# Substitutions in a nanobody directed at an SseB family protein

The target is an SseB family protein from Streptomycetaceae, possibly a single domain of it.

Target sequence: MLGDFRRTAVLVPFDEHDSLWTADFGGVRWICAFSDEAALADFARARGEAGRVRTYRTVLGARLLDVMVPMLPGPAGVALDAGADGGMLFPPVAGIVPDAVAVDLGGSR

Starting nanobody, numbered sequentially along the chain: DVQLVESGGGLVQPGGSLRLSCAASESIVSRTAMAWYRQGPGEQRELVAVIVPSGSTYYADSVKGRFTISRDNAKNMVYLLMSNLRPEDTAVYYCNRLFITPWGQGTQVTVSS

Computed backbone of the complex, before any changes:
């Protein structure tokens, strides 16, 4: 759930350019975040060379949504545990990210 | 390695319907986020629909209300039901786990009169 995610520390990988690992799809930039090192390792393996992780940082889900998402240009969300068992999306909509950066994706999350 | 094979594409008139299928070689559909993407002529690939392990679904604004992602966990299948198709839906459609590469061959959908 969103409340639980906000209070959870997650791993946020950085690429070889010392930038946040993101994936751009459907007009939204998705920050890739992971519940633990095993999930991050699964993601890196499944992506092969494109999944190279230079470093990662541990941050609270709330910091991701409230601080890091607004720092990115354009609409941004968080994809938790992509490529690993489990998986959740936190889209850039009202109630999930700050209102100032929320967008209308044409429906509920 | 997990293999994903897309099928069900074809030529259809505007306003028509198609159902795309994605067959997985392993039992991953119920436990990972699965996605459909498309790439039209000269365009970048775009996320079309996502279904996450909880069953929640998400759609690109351009297809909301017309496309439905679904799955059959027992058969390791993901589906994309496309309705009220438009010429701008013409693309190669791809299935994969969310944000994972490489891509399969895809299945061509062509909407023209």
């Amino acid at each position: 759930m969103l409340g639980d995610f906000r209070r959870t520390a997650v791993l946020v990988p950085f690429d070889e350019h010392d930038s946040l690992w993101t994936a751009d799809f459907g007009g939204v930039r998705w920050i890739c975040a992971f519940s633990d090192e095993a999930a991050l390792a699964d993601f890196a393996r499944a992506r092969g060379e494109a999944g190279r992780v230079r470093t990662y940082r541990t941050v609270l889900g709330a910091r991701l949504l409230d601080v890091m998402v607004p720092m990115l240009p354009g609409p941004a969300g968080v994809a938790l545990d992509a490529g690993a068992d489990g998986g959740m999306l936190f889209p850039p909509v009202a109630g999930i990210v700050p209102d100032a950066v929320a967008v209308d994706l044409g429906g509920s999350r | 390695d997990v293999q994903l094979v897309e099928s069900g594409g074809g030529l259809v008139q505007p306003g028509g319907s198609l159902r795309l299928s994605c067959a997985a070689s392993e039992s991953i559909v119920s436990r990972t986020a699965m996605a459909w993407y498309r790439q039209g002529p000269g365009e970048q690939r775009e996320l079309v629909a996502v279904i996450v392990p909880s069953g929640s679904t998400y759609y690109a604004d351009s297809v909301k209300g017309r496309f439905t992602i679904s799955r059959d966990n027992a058969k390791n299948m993901v589906y994309l039901l496309m309705s009220n198709l438009r010429p701008e839906d013409t693309a190669v459609y791809y299935c994969n786990r969310l944000f994972i590469t490489p891509w399969g061959q895809g299945t061509q959908v062509t909407v023209s009169s």

All structures here are models of the target–binder complex, and every binding outcome is predicted from them, not measured.

## 1. Positions 99 and 101

If the binder's CDR3 is changed from F to D at position 99 and T to Y at position 101, binding is likely to be much poorer. F99 lies against target A23, W30, C32, F43, A79 and A82, whereas T101 only grazes A46 and R47. The variant cannot be placed reliably, plausibly because a carboxylate is costly to bury in that nonpolar pocket.

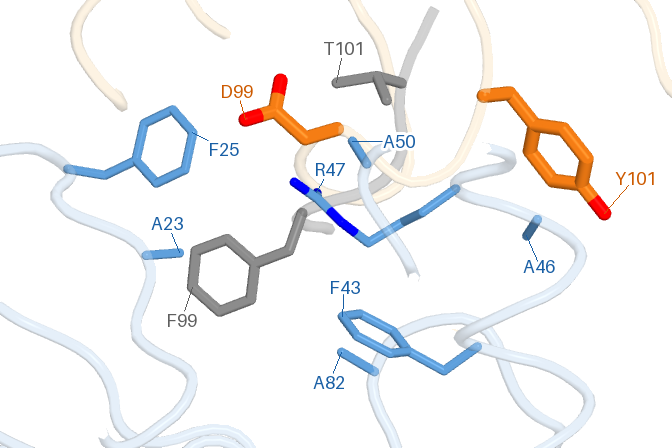
F to D at position 99 and T to Y at position 101, overlaid on the earlier pose near target F43 and R47, with old side chains gray, new ones orange and target residues blue. In every panel, a dashed line is a polar contact in that particular model; some don't hold up in repeat predictions, and the text doesn't count them.

## 2. Positions 32 and 100

In this model, T to H at position 32 and I to E at position 100 appear to leave the binder much worse at binding. T32, in CDR1, rests on target A84, and I100, in CDR3, on F43, A46 and G83. No dependable pose emerges. Glutamate may suit that nonpolar surface badly, though the histidine could also contribute.

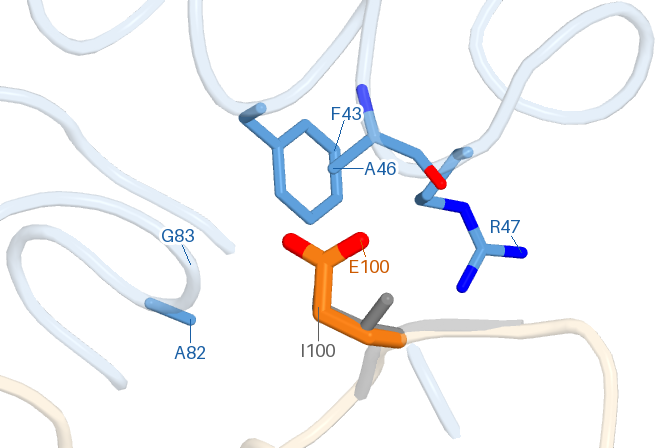
I to E at position 100, overlaid on the earlier pose near target F43, A46 and G83.

## 3. Positions 52 and 53

With V to T at position 52 and P to A at position 53 in CDR2, predicted binding falls. V52 brushes target G87 and L89, and P53 sits on G86 and G87. The variant's placement is uncertain, but proline's rigid ring may help the loop fit this glycine-rich stretch.

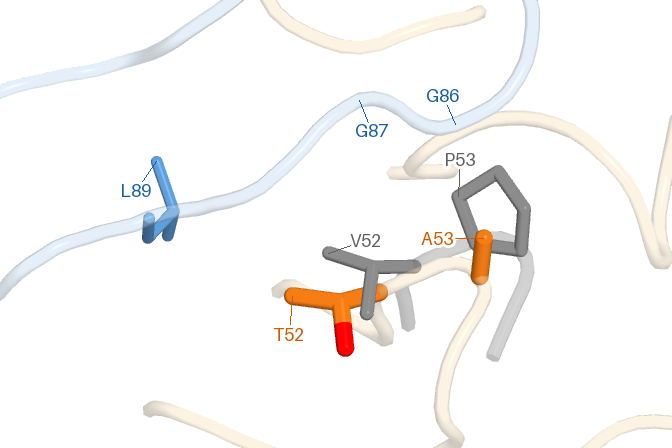
V to T at position 52 and P to A at position 53, near target G86, G87 and L89.

## 4. Positions 50 and 58

If CDR2 takes V to I at position 50 and Y to V at position 58, binding is likely to be poorer. V50 just reaches target L89, while Y58 covers L89 and P91. The new pose is unresolved; losing the broad aromatic ring is one possible cause.

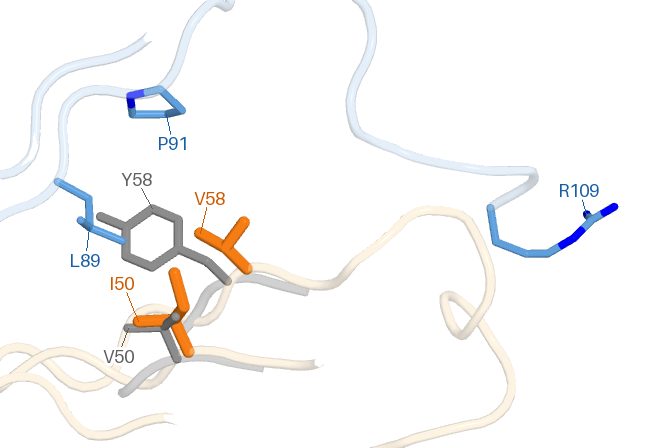
V to I at position 50 and Y to V at position 58, near target L89 and P91.

## 5. Positions 32 and 33

In this model, T to H at position 32 and A to M at position 33 appear to make binding much stronger. H32 keeps the contact with target A84 and adds a hydrogen bond to D85. A33 has no consistent partner, but the long, flexible M33 reaches A82, G87, M88 and L89, probably filling vacant space. Either may contribute, and both carry forward in the best design so far. Since H32 is accommodated here, glutamate becomes the likelier liability in round 2.

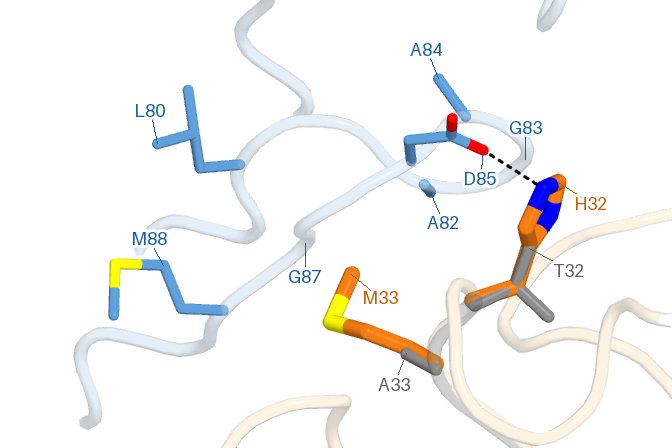
T to H at position 32 and A to M at position 33, near target A82, A84, D85, G87 and M88.

## 6. Positions 50 and 98

With V to I at position 50 and L to A at position 98, predicted binding rises. I50 extends its contact from target L89 to F25. L98 only skims A82, G83 and L89, and A98 just skims A82. The smaller residue may let CDR3 resettle: binder R97 now hydrogen-bonds to the G83 backbone and F99 gains F43 and L89, although I100 leaves G83 and T101 loses its bond to the R47 backbone. Both substitutions join the best design so far, and the result points toward V58 as the problem in round 4.

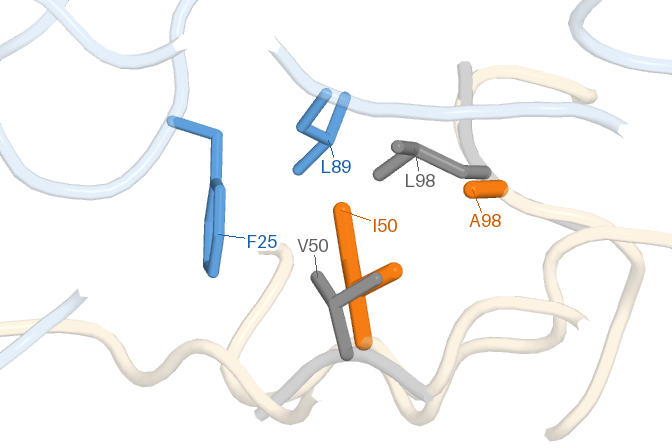
V to I at position 50 and L to A at position 98, with target F25 and L89.

## 7. Positions 31 and 100

If R to K at position 31, in CDR1, accompanies I to F at position 100, binding is likely to be much poorer than in the best design so far. Although still positive, K31 loses arginine's salt bridge to target D85. F100 keeps F43 and A46 but trades R47 for G83. Binder R97 also loses its bond to G83, and F99 its contact with F25, suggesting a shifted CDR3.

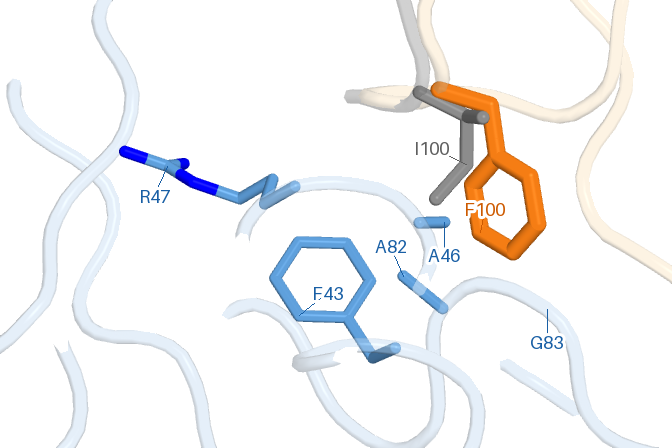
I to F at position 100, near target F43, A46, R47 and G83.

## 8. Positions 31 and 53

In this model, R to T at position 31 and P to T at position 53 appear to weaken binding greatly. T31 keeps the backbone hydrogen bond to target G86 but gives up D85, and T53 only grazes G87. Binder H32 now bonds to the backbone of D85 instead, which seemingly compensates little.

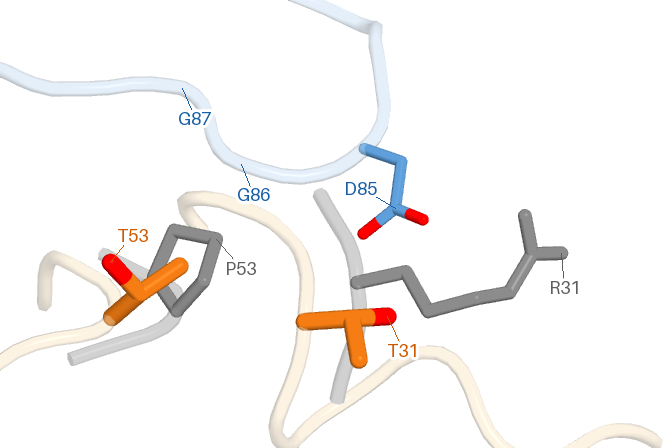
R to T at position 31 and P to T at position 53, beside target D85, G86 and G87.

## 9. Positions 99 and 100

With F to Y at position 99 and I to V at position 100, predicted binding falls sharply, and no reliable pose is found. Tyrosine's hydroxyl may lack a partner in the pocket around target W30 and F43, while valine offers less surface to F43, A46 and R47.

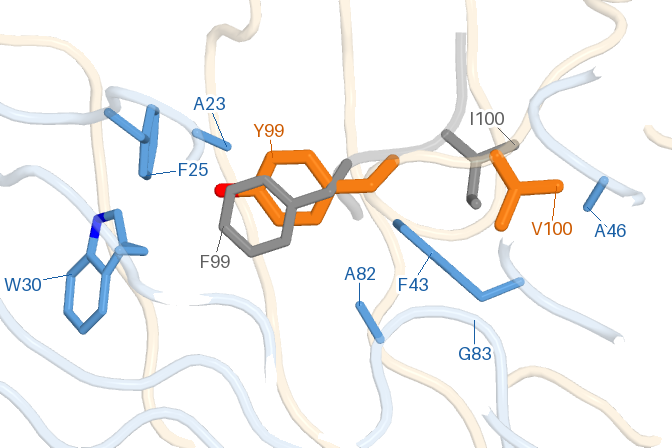
F to Y at position 99 and I to V at position 100, near target W30, F43 and A46.

## 10. Positions 31 and 53

If the substitutions are R to D at position 31 and P to L at position 53, binding is likely to be much poorer. D31 retains only the backbone bond to target G86, as two aspartates cannot form a salt bridge. L53 keeps G86 but leaves G87. Further away, binder I50 loses L89, and F99 loses F25 and A79.

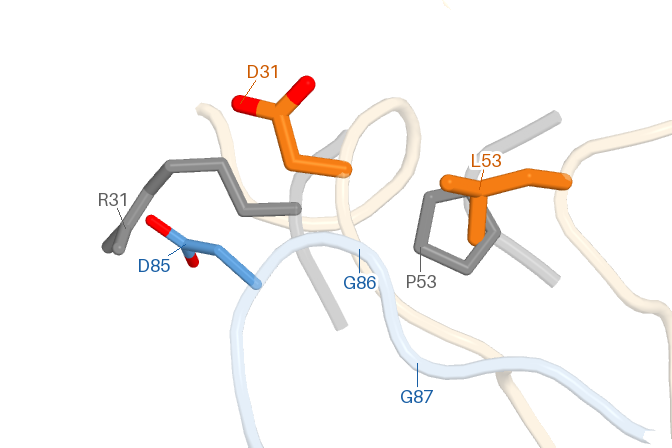
R to D at position 31 and P to L at position 53, beside target D85, G86 and G87.

## 11. Positions 32 and 99

In this model, H to Y at position 32 and F to Y at position 99 appear to leave the binder far weaker, with no settled pose. The first removes the histidine bonded to target D85. The second repeats round 9 with a different partner, strengthening the suspicion that the pocket disfavors a hydroxyl.

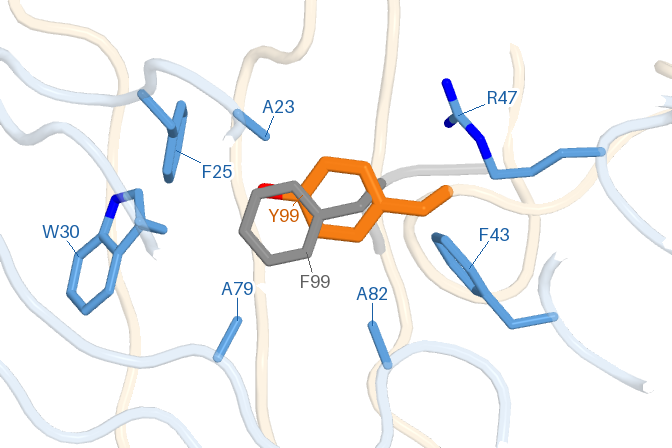
F to Y at position 99, among target A23, F25, W30, F43 and A79.

## 12. Positions 31 and 53

With R to S at position 31 and P to A at position 53, predicted binding falls. S31 replaces the salt bridge to target D85 with a hydrogen bond, while binder H32 loses its own. A53 rests on G86 and forms a backbone bond with G87. These new bonds may explain why the decline is milder than in rounds 8 and 10.

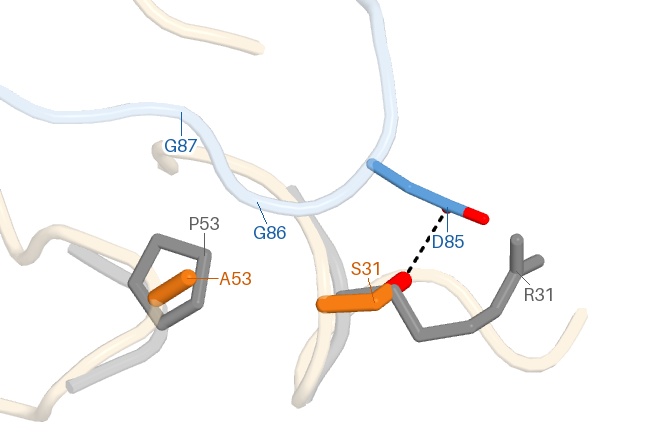
R to S at position 31 and P to A at position 53, beside target D85, G86 and G87.

## 13. Positions 31 and 98

If R to T at position 31 is paired with A to T at position 98, binding is likely to be much poorer. T31 touches target D85 without a salt bridge, and T98 only skims A82 and G83. The bonds from binder H32 to D85 and R97 to G83 also vanish. Because P53 is intact here, its replacement need not explain the earlier declines.

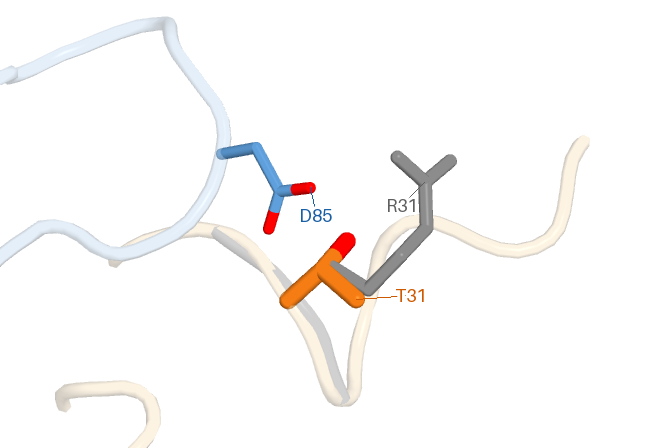
R to T at position 31, beside target D85.

## 14. Positions 31 and 58

In this model, R to E at position 31 and Y to T at position 58 appear to weaken binding greatly. E31 brings negative charge close to target D85, presumably turning attraction into repulsion. Y58 spans F25 and L89, whereas the shorter T58 reaches only F25.

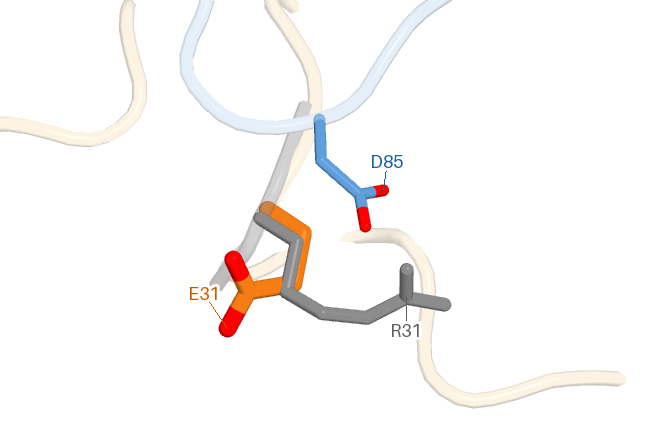
R to E at position 31, beside target D85.

## 15. Positions 59 and 99

With Y to I at position 59, in CDR2, and F to W at position 99, predicted binding falls. Position 59 is peripheral, grazing target F25 either way. W99 stays in the pocket but loses F25 and A82, and binder R97 loses its bond to G83. The larger ring seems to fit less well than phenylalanine.

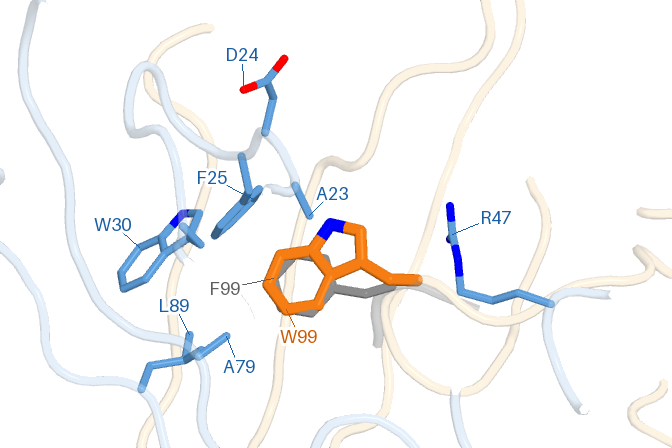
F to W at position 99, among target A23, F25, W30, A79 and L89.

## 16. Positions 53 and 97

If P to D at position 53 accompanies R to G at position 97, binding is likely to be much poorer. The variant cannot be positioned with confidence. Aspartate may be unwelcome on target G86 and G87, next to the acidic D85, and glycine has no side chain to bond with G83.

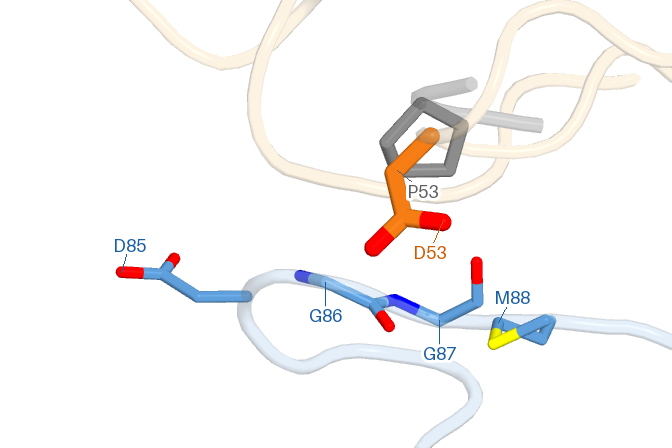
P to D at position 53, overlaid on the earlier pose near target D85, G86 and G87.

## 17. Positions 58 and 100

In this model, Y to N at position 58 and I to Q at position 100 appear to leave the binder far weaker. N58 still touches target F25 and L89, and Q100 keeps F43 and A46, losing R47. Binder R97 again loses its bond to G83. These modest changes hardly explain so large a decline, but polar amides may be poor partners for nonpolar surfaces.

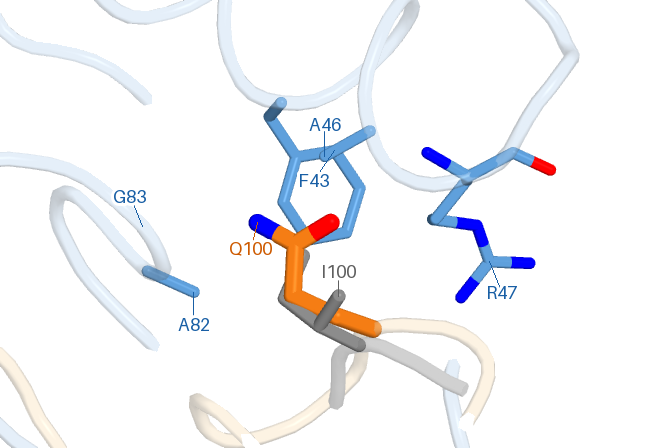
Y58 aside, I to Q at position 100 is shown near target F43, A46 and R47.

## What the target wants from a binder

The best design overall comes from round 6 and carries H32, M33, I50 and A98. Its interface is modeled with confidence, and it is predicted to bind much better than the starting nanobody.

Final sequence: DVQLVESGGGLVQPGGSLRLSCAASESIVSRHMMAWYRQGPGEQRELVAIIVPSGSTYYADSVKGRFTISRDNAKNMVYLLMSNLRPEDTAVYYCNRAFITPWGQGTQVTVSS

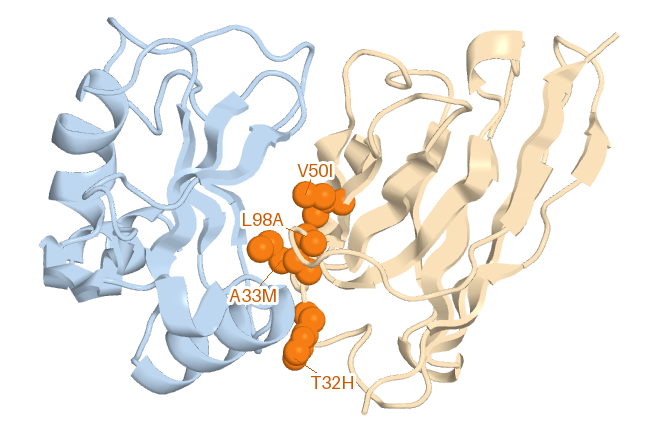
The final complex, with the target pale blue, the binder pale orange and the side chains that differ from the start as orange spheres.

Because every round pairs two substitutions, preferences at single positions remain inferences. The predictions favor a nonpolar core: binder F99 in the pocket lined by target A23, F25, W30, F43, A79, A82 and L89, with I100 against the neighboring helix. Around it, they favor a long hydrophobic residue at binder position 33, isoleucine at 50 and an aromatic ring at 58, all meeting target L89, and a small residue at 98.

Along the target loop from G83 to G87, they favor binder R31 for a salt bridge and H32 for a hydrogen bond to D85, R97 for a bond to the G83 backbone, and P53 against the glycines.

They disfavor replacing binder R31, even with lysine, and placing acidic residues near target D85 or on the nonpolar patches. They also weigh against a hydroxyl or larger ring at binder position 99, smaller residues at 58, and polar or resized residues at 100.